Mutating a minibinder against a bacterial carboxylesterase

The target, bacterial carboxylesterase 1: MAQELLPYVEQNPSSTPNACVIWLHGLGDSGHGFAPIVPELKLPDSMSVKFVFPHAPERPVTINGGMRMRAWYDIKSLDFNSRADLDGVLESASQVEALIQEQVDNGIPTNRIVLAGFSQGGVIALHVAPRFKHKLAGVLALSTYMCEPKLLAQDATDTNRDIPIMMAHGEQDEVVPIFMGNAAYKTLTENGFNATWQTYTMQHNVCMQELSDISTWLQKLLA

The starting binder, 65 residues long: MTNIEQRYLLKKRFLKEGLELYKEYIETDPEIRKQYENLEKKYKKLYEEYIELKREGKDDGEFKF

A model of the two together, with the target as the first chain:
Amino acid sequence: MAQELLPYVEQNPSSTPNACVIWLHGLGDSGHGFAPIVPELKLPDSMSVKFVFPHAPERPVTINGGMRMRAWYDIKSLDFNSRADLDGVLESASQVEALIQEQVDNGIPTNRIVLAGFSQGGVIALHVAPRFKHKLAGVLALSTYMCEPKLLAQDATDTNRDIPIMMAHGEQDEVVPIFMGNAAYKTLTENGFNATWQTYTMQHNVCMQELSDISTWLQKLLA
Amino acid sequence: MTNIEQRYLLKKRFLKEGLELYKEYIETDPEIRKQYENLEKKYKKLYEEYIELKREGKDDGEFKF
């Protein structure tokens, strides 16, 4: 099935790329929001890593009175409800998988592709990777959680069980409280995934020390 | 409507949603439990501030969802 690709911001290395990071932004942001981190990662010139920052579709967001903004899935009412907008998550997962296929068509194998996501984008990354049929290089799951953690055991396959998953979180995060990220981390490790957990003195953000640690992690994975 | 009221209701949602998603970990993992309890205590204090504003007639509008 041919699916229209999400539009995206692309940052190319100086030589032909042999690796790719697909970076999913948070609610209300865009592909432009995180693109400035690429020069701050200070990856060695010997690494030819392409960065793809897709724009989430504009959709009404229920908790914001139906205001349209870039969102990977809807955030429903304040009422008790243990389920996220799973239809939205599945739609976004399909769109991310189409972007992965585009990188493959351009000559970058899946095992040199990293899925990264911040906040709402991290929910999508943590949904896709355990279910994806081809091995990825790794996952960056930043200031995020799992929207349906109990489905992981049912849905996950062994294909990406051993890839590194770097999870990072702000200790003072008031948008995604740290207990939710910590519980997502424990869910992954208890299901046999290769996740690590690091916290930083910050709120809902990506600080400079975190970027430095991400750079080191990417160099280890994609060298 | 009010900054305090809106902040309280949104944070109450996260406590409820987090409990529903991660109840087993909140109940059994000491680090996660401590993080959850710290947040619960903070939101209880925010709720007390909200009630005080209502009692003093300093509510600057109705809550809007």

The site includes a target helix bearing F179, M180, N182, A183 and K186, together with loops around Y145 and from E174 to P177. It offers hydrophobic surface bordered by polar and charged groups, and the binder lays two helices against it. All structures and effects are computed rather than measured, with each effect resting on a prediction model's assessment of the interface.

Each mutant is made from the current lead, the best design so far, and compared with it. Mutated positions always belong to the binder.

1. In the first helix, R13 only grazes target I63, I75, K76 and S77. What does R to Y at position 13 do? Result: It is predicted to boost binding greatly, and this mutant becomes the current lead. Y13 rests against target I63, I75 and K76, while binder L9, L10 and K12 gain contacts. An aromatic ring probably suits these isoleucines better than a charged group does.

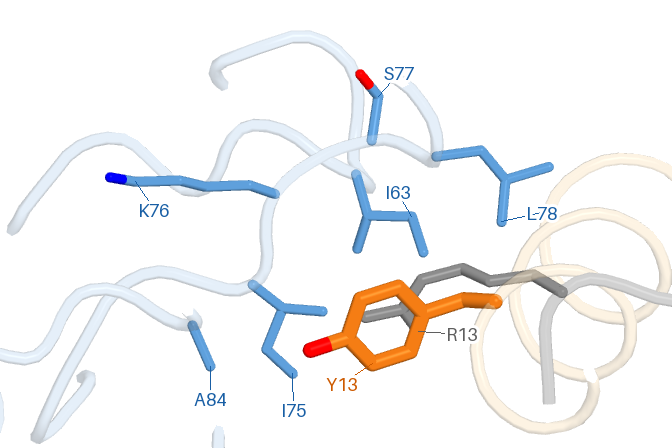
R to Y at position 13, with the old side chain gray, the new one orange, and target residues including I63, I75 and K76 blue. In every panel, a dashed line is a polar contact in that particular model; some don't hold up in repeat predictions, and the text doesn't count them.

2. Binder L9 touches target I63, K11 forms a salt bridge with target E174, and Y22 hydrogen-bonds to the target's M146 backbone. What if we combine L to W at position 9, K to S at position 11 and Y to V at position 22? Result: The combination is predicted to diminish binding. That salt bridge and hydrogen bond disappear, and W9 hardly reaches I63. Any of these losses could be responsible.

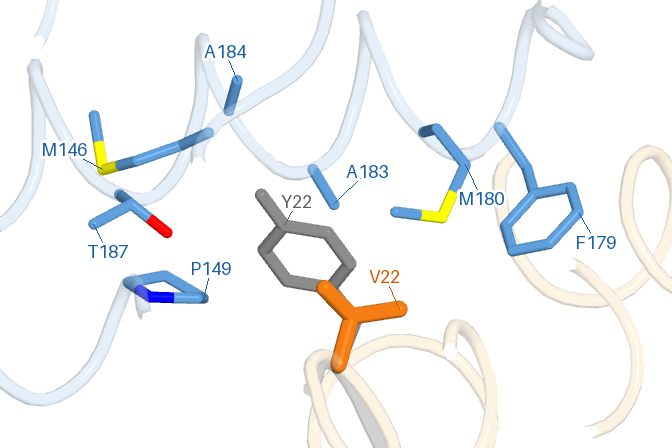
Y to V at position 22, near target M146, F179 and A183.

3. In the second helix, Q35 lies against target I178 and F179 and hydrogen-bonds to target N182. How does Q to F at position 35 fare? Result: It is predicted to be very damaging. The ring touches all three residues but cannot make the hydrogen bond, and binder E31 also loses its bond to N182. Packing apparently cannot replace these polar links.

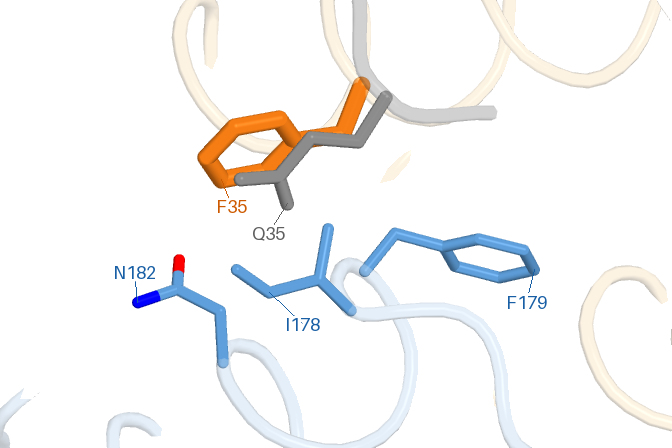
Q to F at position 35, beside target I178, F179 and N182.

4. What about a smaller replacement for the same glutamine, Q to V at position 35? Result: This is predicted to diminish binding sharply. Valine reaches only target F179, and both bonds to target N182 are lost again. Two differently sized hydrophobic residues now suggest that the amide matters.

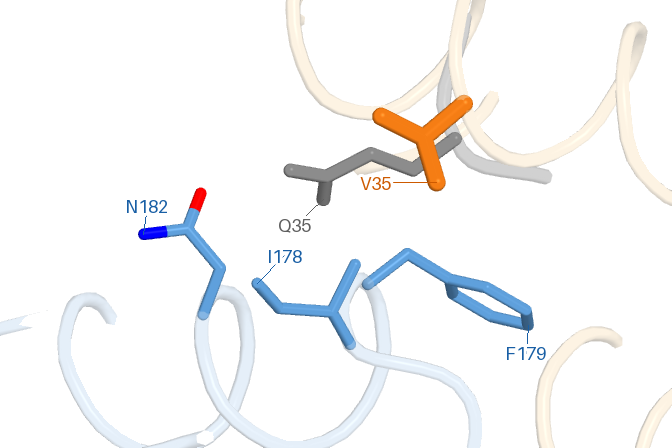
Q to V at position 35, beside target I178, F179 and N182.

5. Binder E20 has a backbone hydrogen bond with target K150. What follows from shortening it by one carbon, E to D at position 20? Result: The mutation is predicted to be severely damaging, and the binder can no longer be placed reliably. The contacts do not explain this, though aspartate's lower helix propensity may contribute.

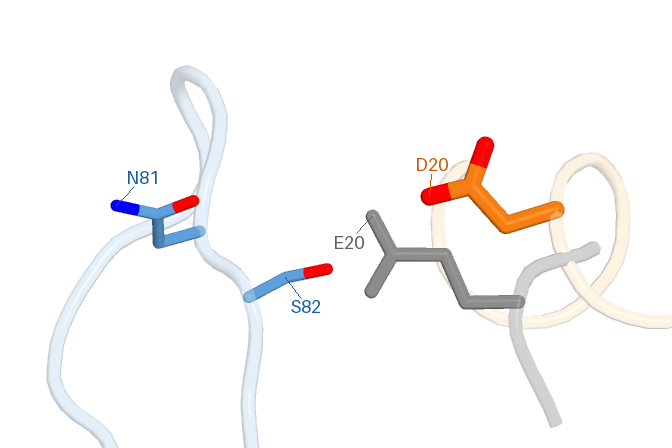
E to D at position 20, with target N81 and S82.

6. Binder F14 sits against target Y145, P177 and M180. How does the site respond to F to I at position 14? Result: Isoleucine is predicted to diminish binding. It keeps only P177, so a short, branched side chain probably cannot span this hydrophobic patch.

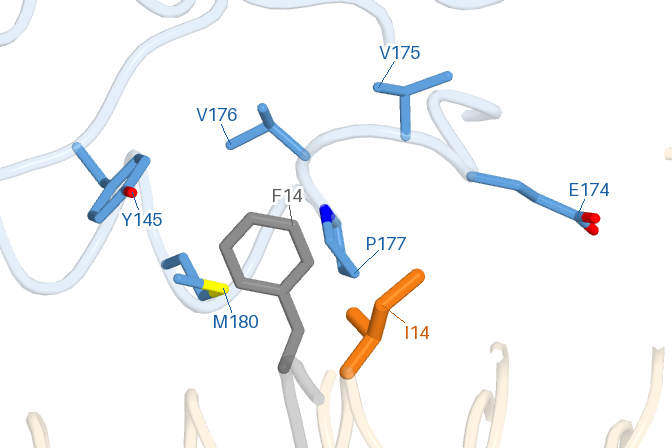
F to I at position 14, among target Y145, P177 and M180.

7. Y13 and F14 occupy the patches just described, and L21 touches target P149. What comes of Y to R at position 13, F to I at position 14 and L to E at position 21? Result: Together they are predicted to be highly damaging. The binder shifts, R13 has no stable partner, I14 moves to target L78, and E21 merely brushes target E148 and P149. Losing several hydrophobic contacts at once is the likely cause.

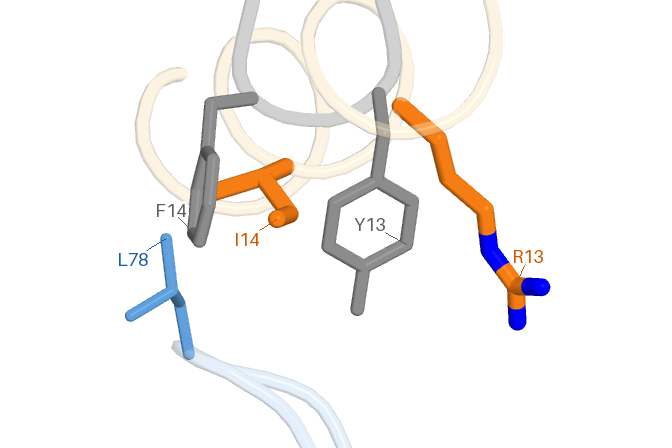
F to I at position 14 and Y to R at position 13, near target L78, with the old binder overlaid on the new pose.

8. Binder K12 leans on target L78. What should we expect from K to V at position 12? Result: It is predicted to be damaging. Valine still touches L78, and although binder L9 loses target I63, other contacts appear, leaving no clear explanation.

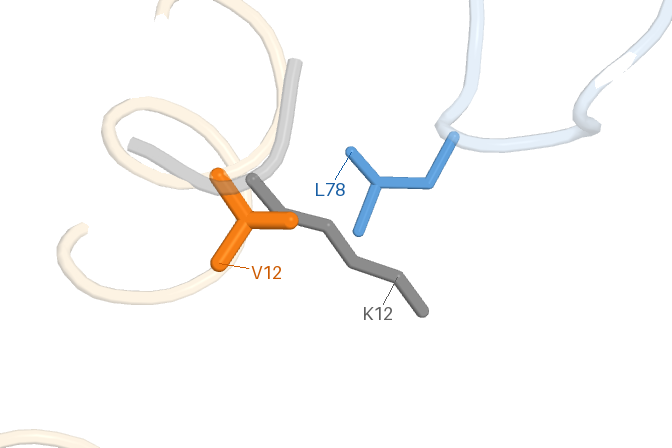
K to V at position 12, beside target L78.

9. Binder F14, L21 and Y22 together cover target Y145, P149 and M180. What happens with F to L at position 14, L to W at position 21 and Y to F at position 22? Result: The set is predicted to diminish binding greatly. W21 spreads widely over the target, but L14 holds only target P177, and F22 lacks the hydroxyl that bonded to target M146. Those losses may outweigh the added surface, or the bulky tryptophan may itself fit poorly.

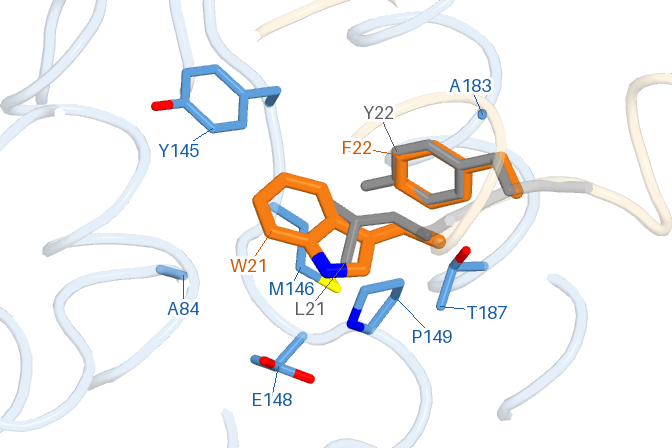
Y to F at position 22 and L to W at position 21, near target Y145, M146 and P149.

10. Q6 skims target N64, I26 skims target F179, and Q35 bonds to target N182. Where do Q to K at position 6, I to A at position 26 and Q to F at position 35 take us? Result: They are predicted to diminish binding. The binder repositions and K6 hydrogen-bonds to N64, but A26 makes no lasting contact and F35 touches only F179. Losing the N182 bond plausibly contributes, as may the broken salt bridge from K11 to target E174.

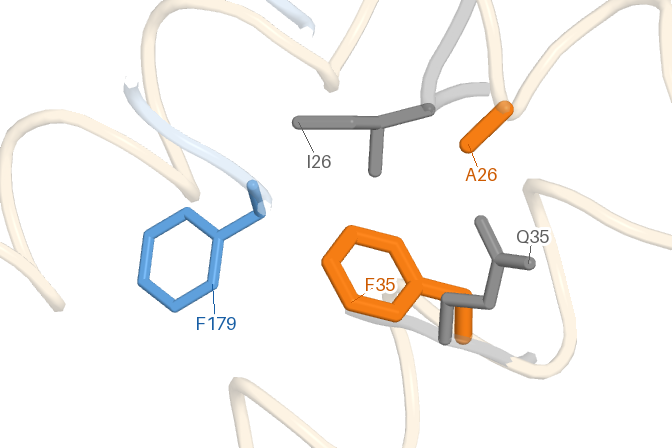
Q to F at position 35 and I to A at position 26, near target F179, with the old binder overlaid on the new pose.

11. Return to the lysine beside target L78. What does K to Y at position 12 bring? Result: Tyrosine is predicted to be damaging. Like valine, it retains L78, so lysine's charge or flexibility may matter in a way the contacts do not reveal.

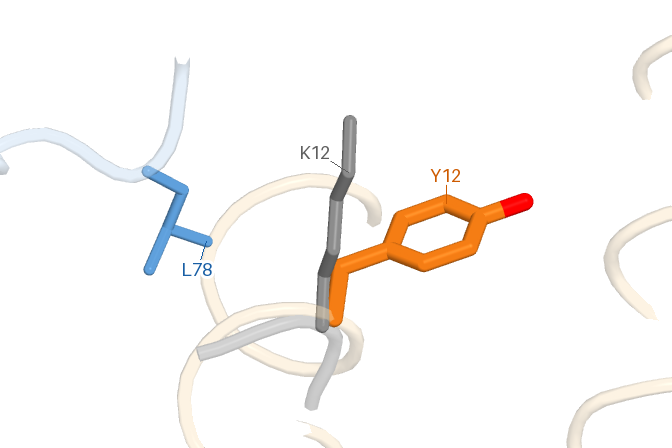
K to Y at position 12, beside target L78.

12. Y22 bonds to target M146, Y25 bonds to target T187 and E190, and K42 pairs with target E174. What is the effect of Y to L at position 22, Y to E at position 25 and K to V at position 42? Result: This mutant is predicted to be very damaging, and no dependable bound arrangement emerges. Removing two rings and a salt-bridging lysine while putting negative charge near E190 could explain it, but the effects cannot be separated.

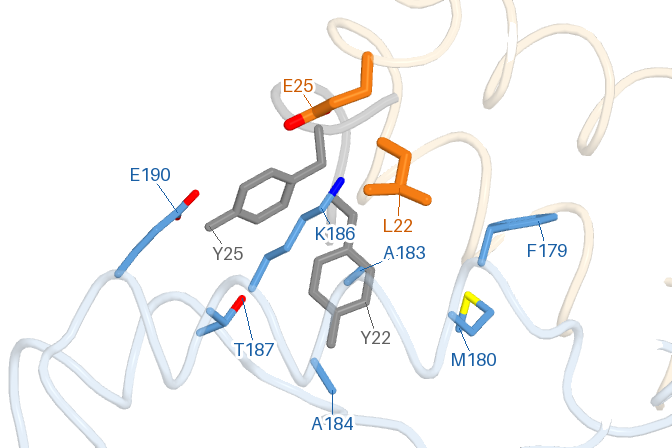
Y to L at position 22 and Y to E at position 25, near target A183, T187 and E190.

13. Y13 contacts the target's isoleucine pair, F14 its Y145 patch and Q35 its N182. How about Y to D at position 13, F to Y at position 14 and Q to Y at position 35? Result: These are predicted to diminish binding steeply, leaving the binder's placement uncertain. Polar groups facing hydrophobic patches and the missing glutamine amide are all plausible causes.

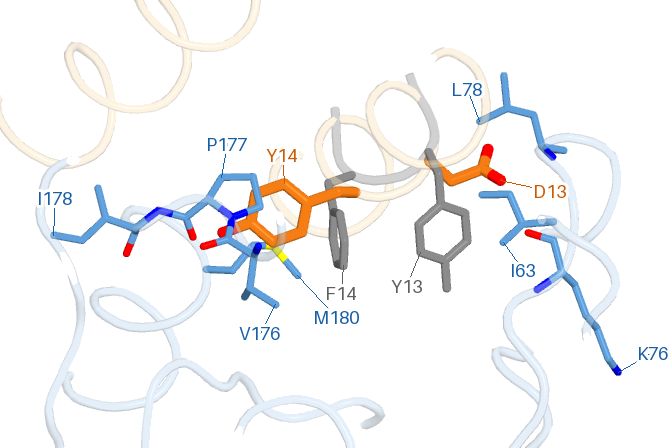
F to Y at position 14 and Y to D at position 13, overlaid on the current lead's pose near target I63, K76 and P177.

14. Binder Q6 lightly touches target N64. What does Q to R at position 6 do? Result: It is predicted to be advantageous, and R6 joins Y13 in the current lead. Arginine also only grazes N64, so the contacts do not account for the gain.

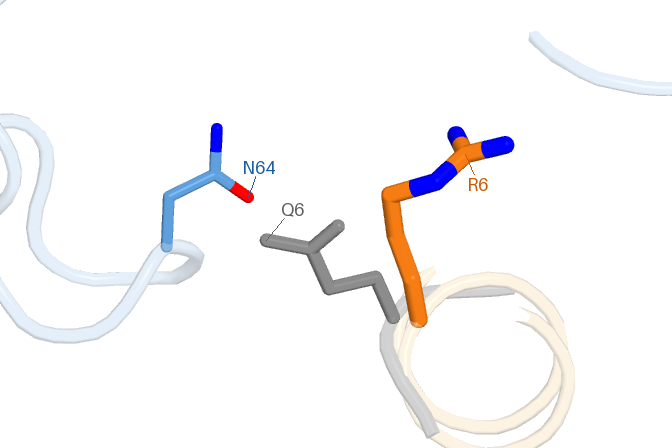
Q to R at position 6, beside target N64.

15. F14 now touches target Y145, V176, P177 and M180. How does F to M at position 14 compare? Result: It is predicted to be tolerated, with binding about unchanged, and the current lead keeps F14. Methionine retains all but P177, suggesting that its long, flexible chain spans the patch where isoleucine does not.

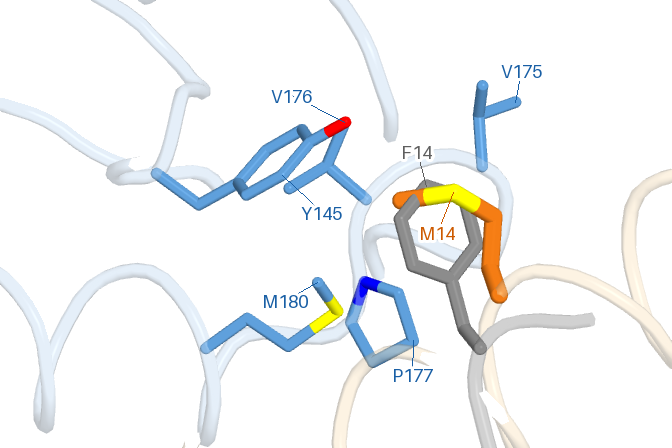
F to M at position 14, among target Y145, V176 and M180.

16. Binder M1 touches target N64, E20 bonds with target K150, and the binder's loop residue D29 pairs with target K186. What follows from M to T at position 1, E to Y at position 20 and D to W at position 29? Result: The trio is predicted to be severely damaging, with no trustworthy placement on the target. Tryptophan cannot keep the salt bridge, and position 20 already appears sensitive, so either may contribute.

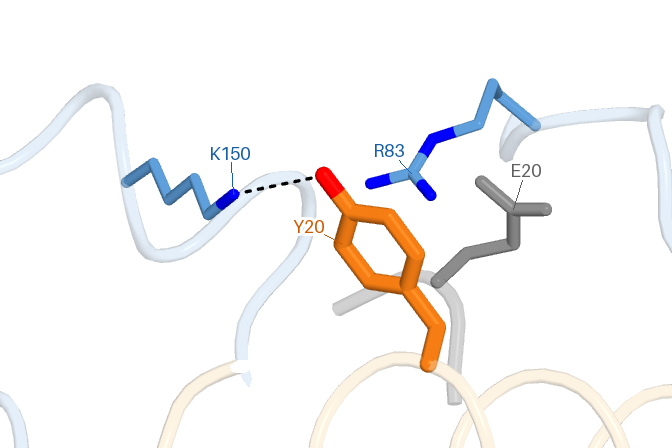
E to Y at position 20, with target R83 and K150.

17. F14 covers the target's Y145 patch, L15 has no consistent partner, and L39 touches target P177 and F179. What comes of F to M at position 14, L to F at position 15 and L to Q at position 39? Result: The combination is predicted to boost binding, and all three enter the current lead. M14 contacts target Y145, V175, V176 and M180, F15 reaches F179, and Q39 keeps leucine's partners. Since M14 alone is about neutral, the new aromatic contact is a plausible source of the gain, but neither F15 nor Q39 is tested alone.

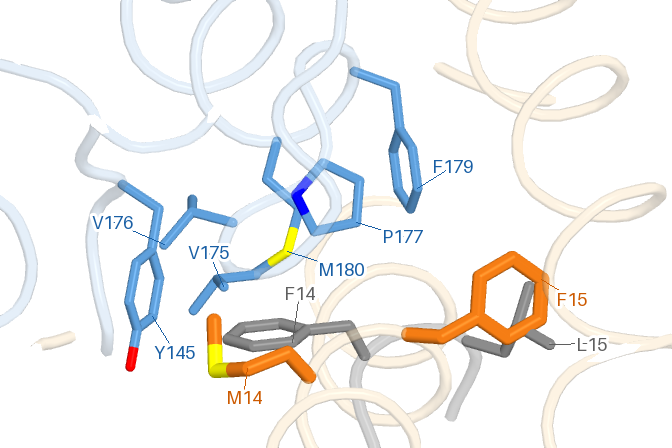
F to M at position 14 and L to F at position 15, near target Y145, F179 and M180.

The best design overall carries R6, Y13, M14, F15 and Q39, and is predicted to bind far better than the start.

Its sequence: MTNIERRYLLKKYMFKEGLELYKEYIETDPEIRKQYENQEKKYKKLYEEYIELKREGKDDGEFKF

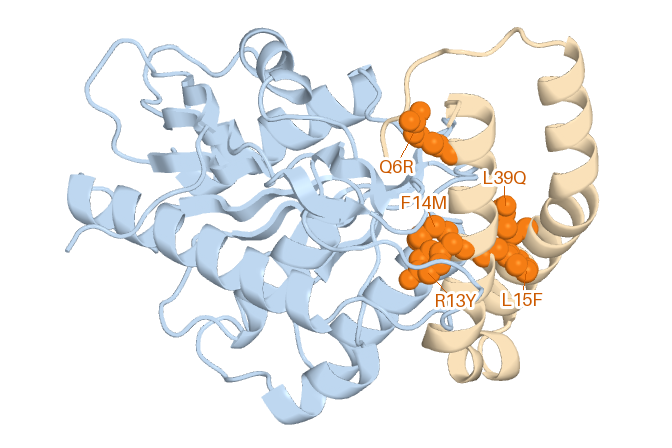
The whole final complex, with the target pale blue, the binder pale orange and side chains that differ from the start as orange spheres.

What, then, does this target want? The predictions favor a hydrophobic face on the binder's first helix: tyrosine at 13 against target I75 and K76, phenylalanine or methionine at 14 reaching target Y145 and M180, and possibly phenylalanine at 15 against target F179. In the final model the binder's tail also contributes, with F65 near target L27 and S119, though no mutant probes it.

Around this face they favor polar partners, most clearly glutamine at 35 for target N182. Combined mutants suggest keeping tyrosines at 22 and 25 for their packing and hydrogen bonds, lysines at 11 and 42 for target E174, and aspartate at 29 for target K186. Arginine at 6, lysine at 12 and glutamate at 20 are preferred for less obvious reasons. The predictions argue against charge at 13, short branched side chains at 14, aspartate at 20, and trading the hydrogen bond at 35 for hydrophobic bulk.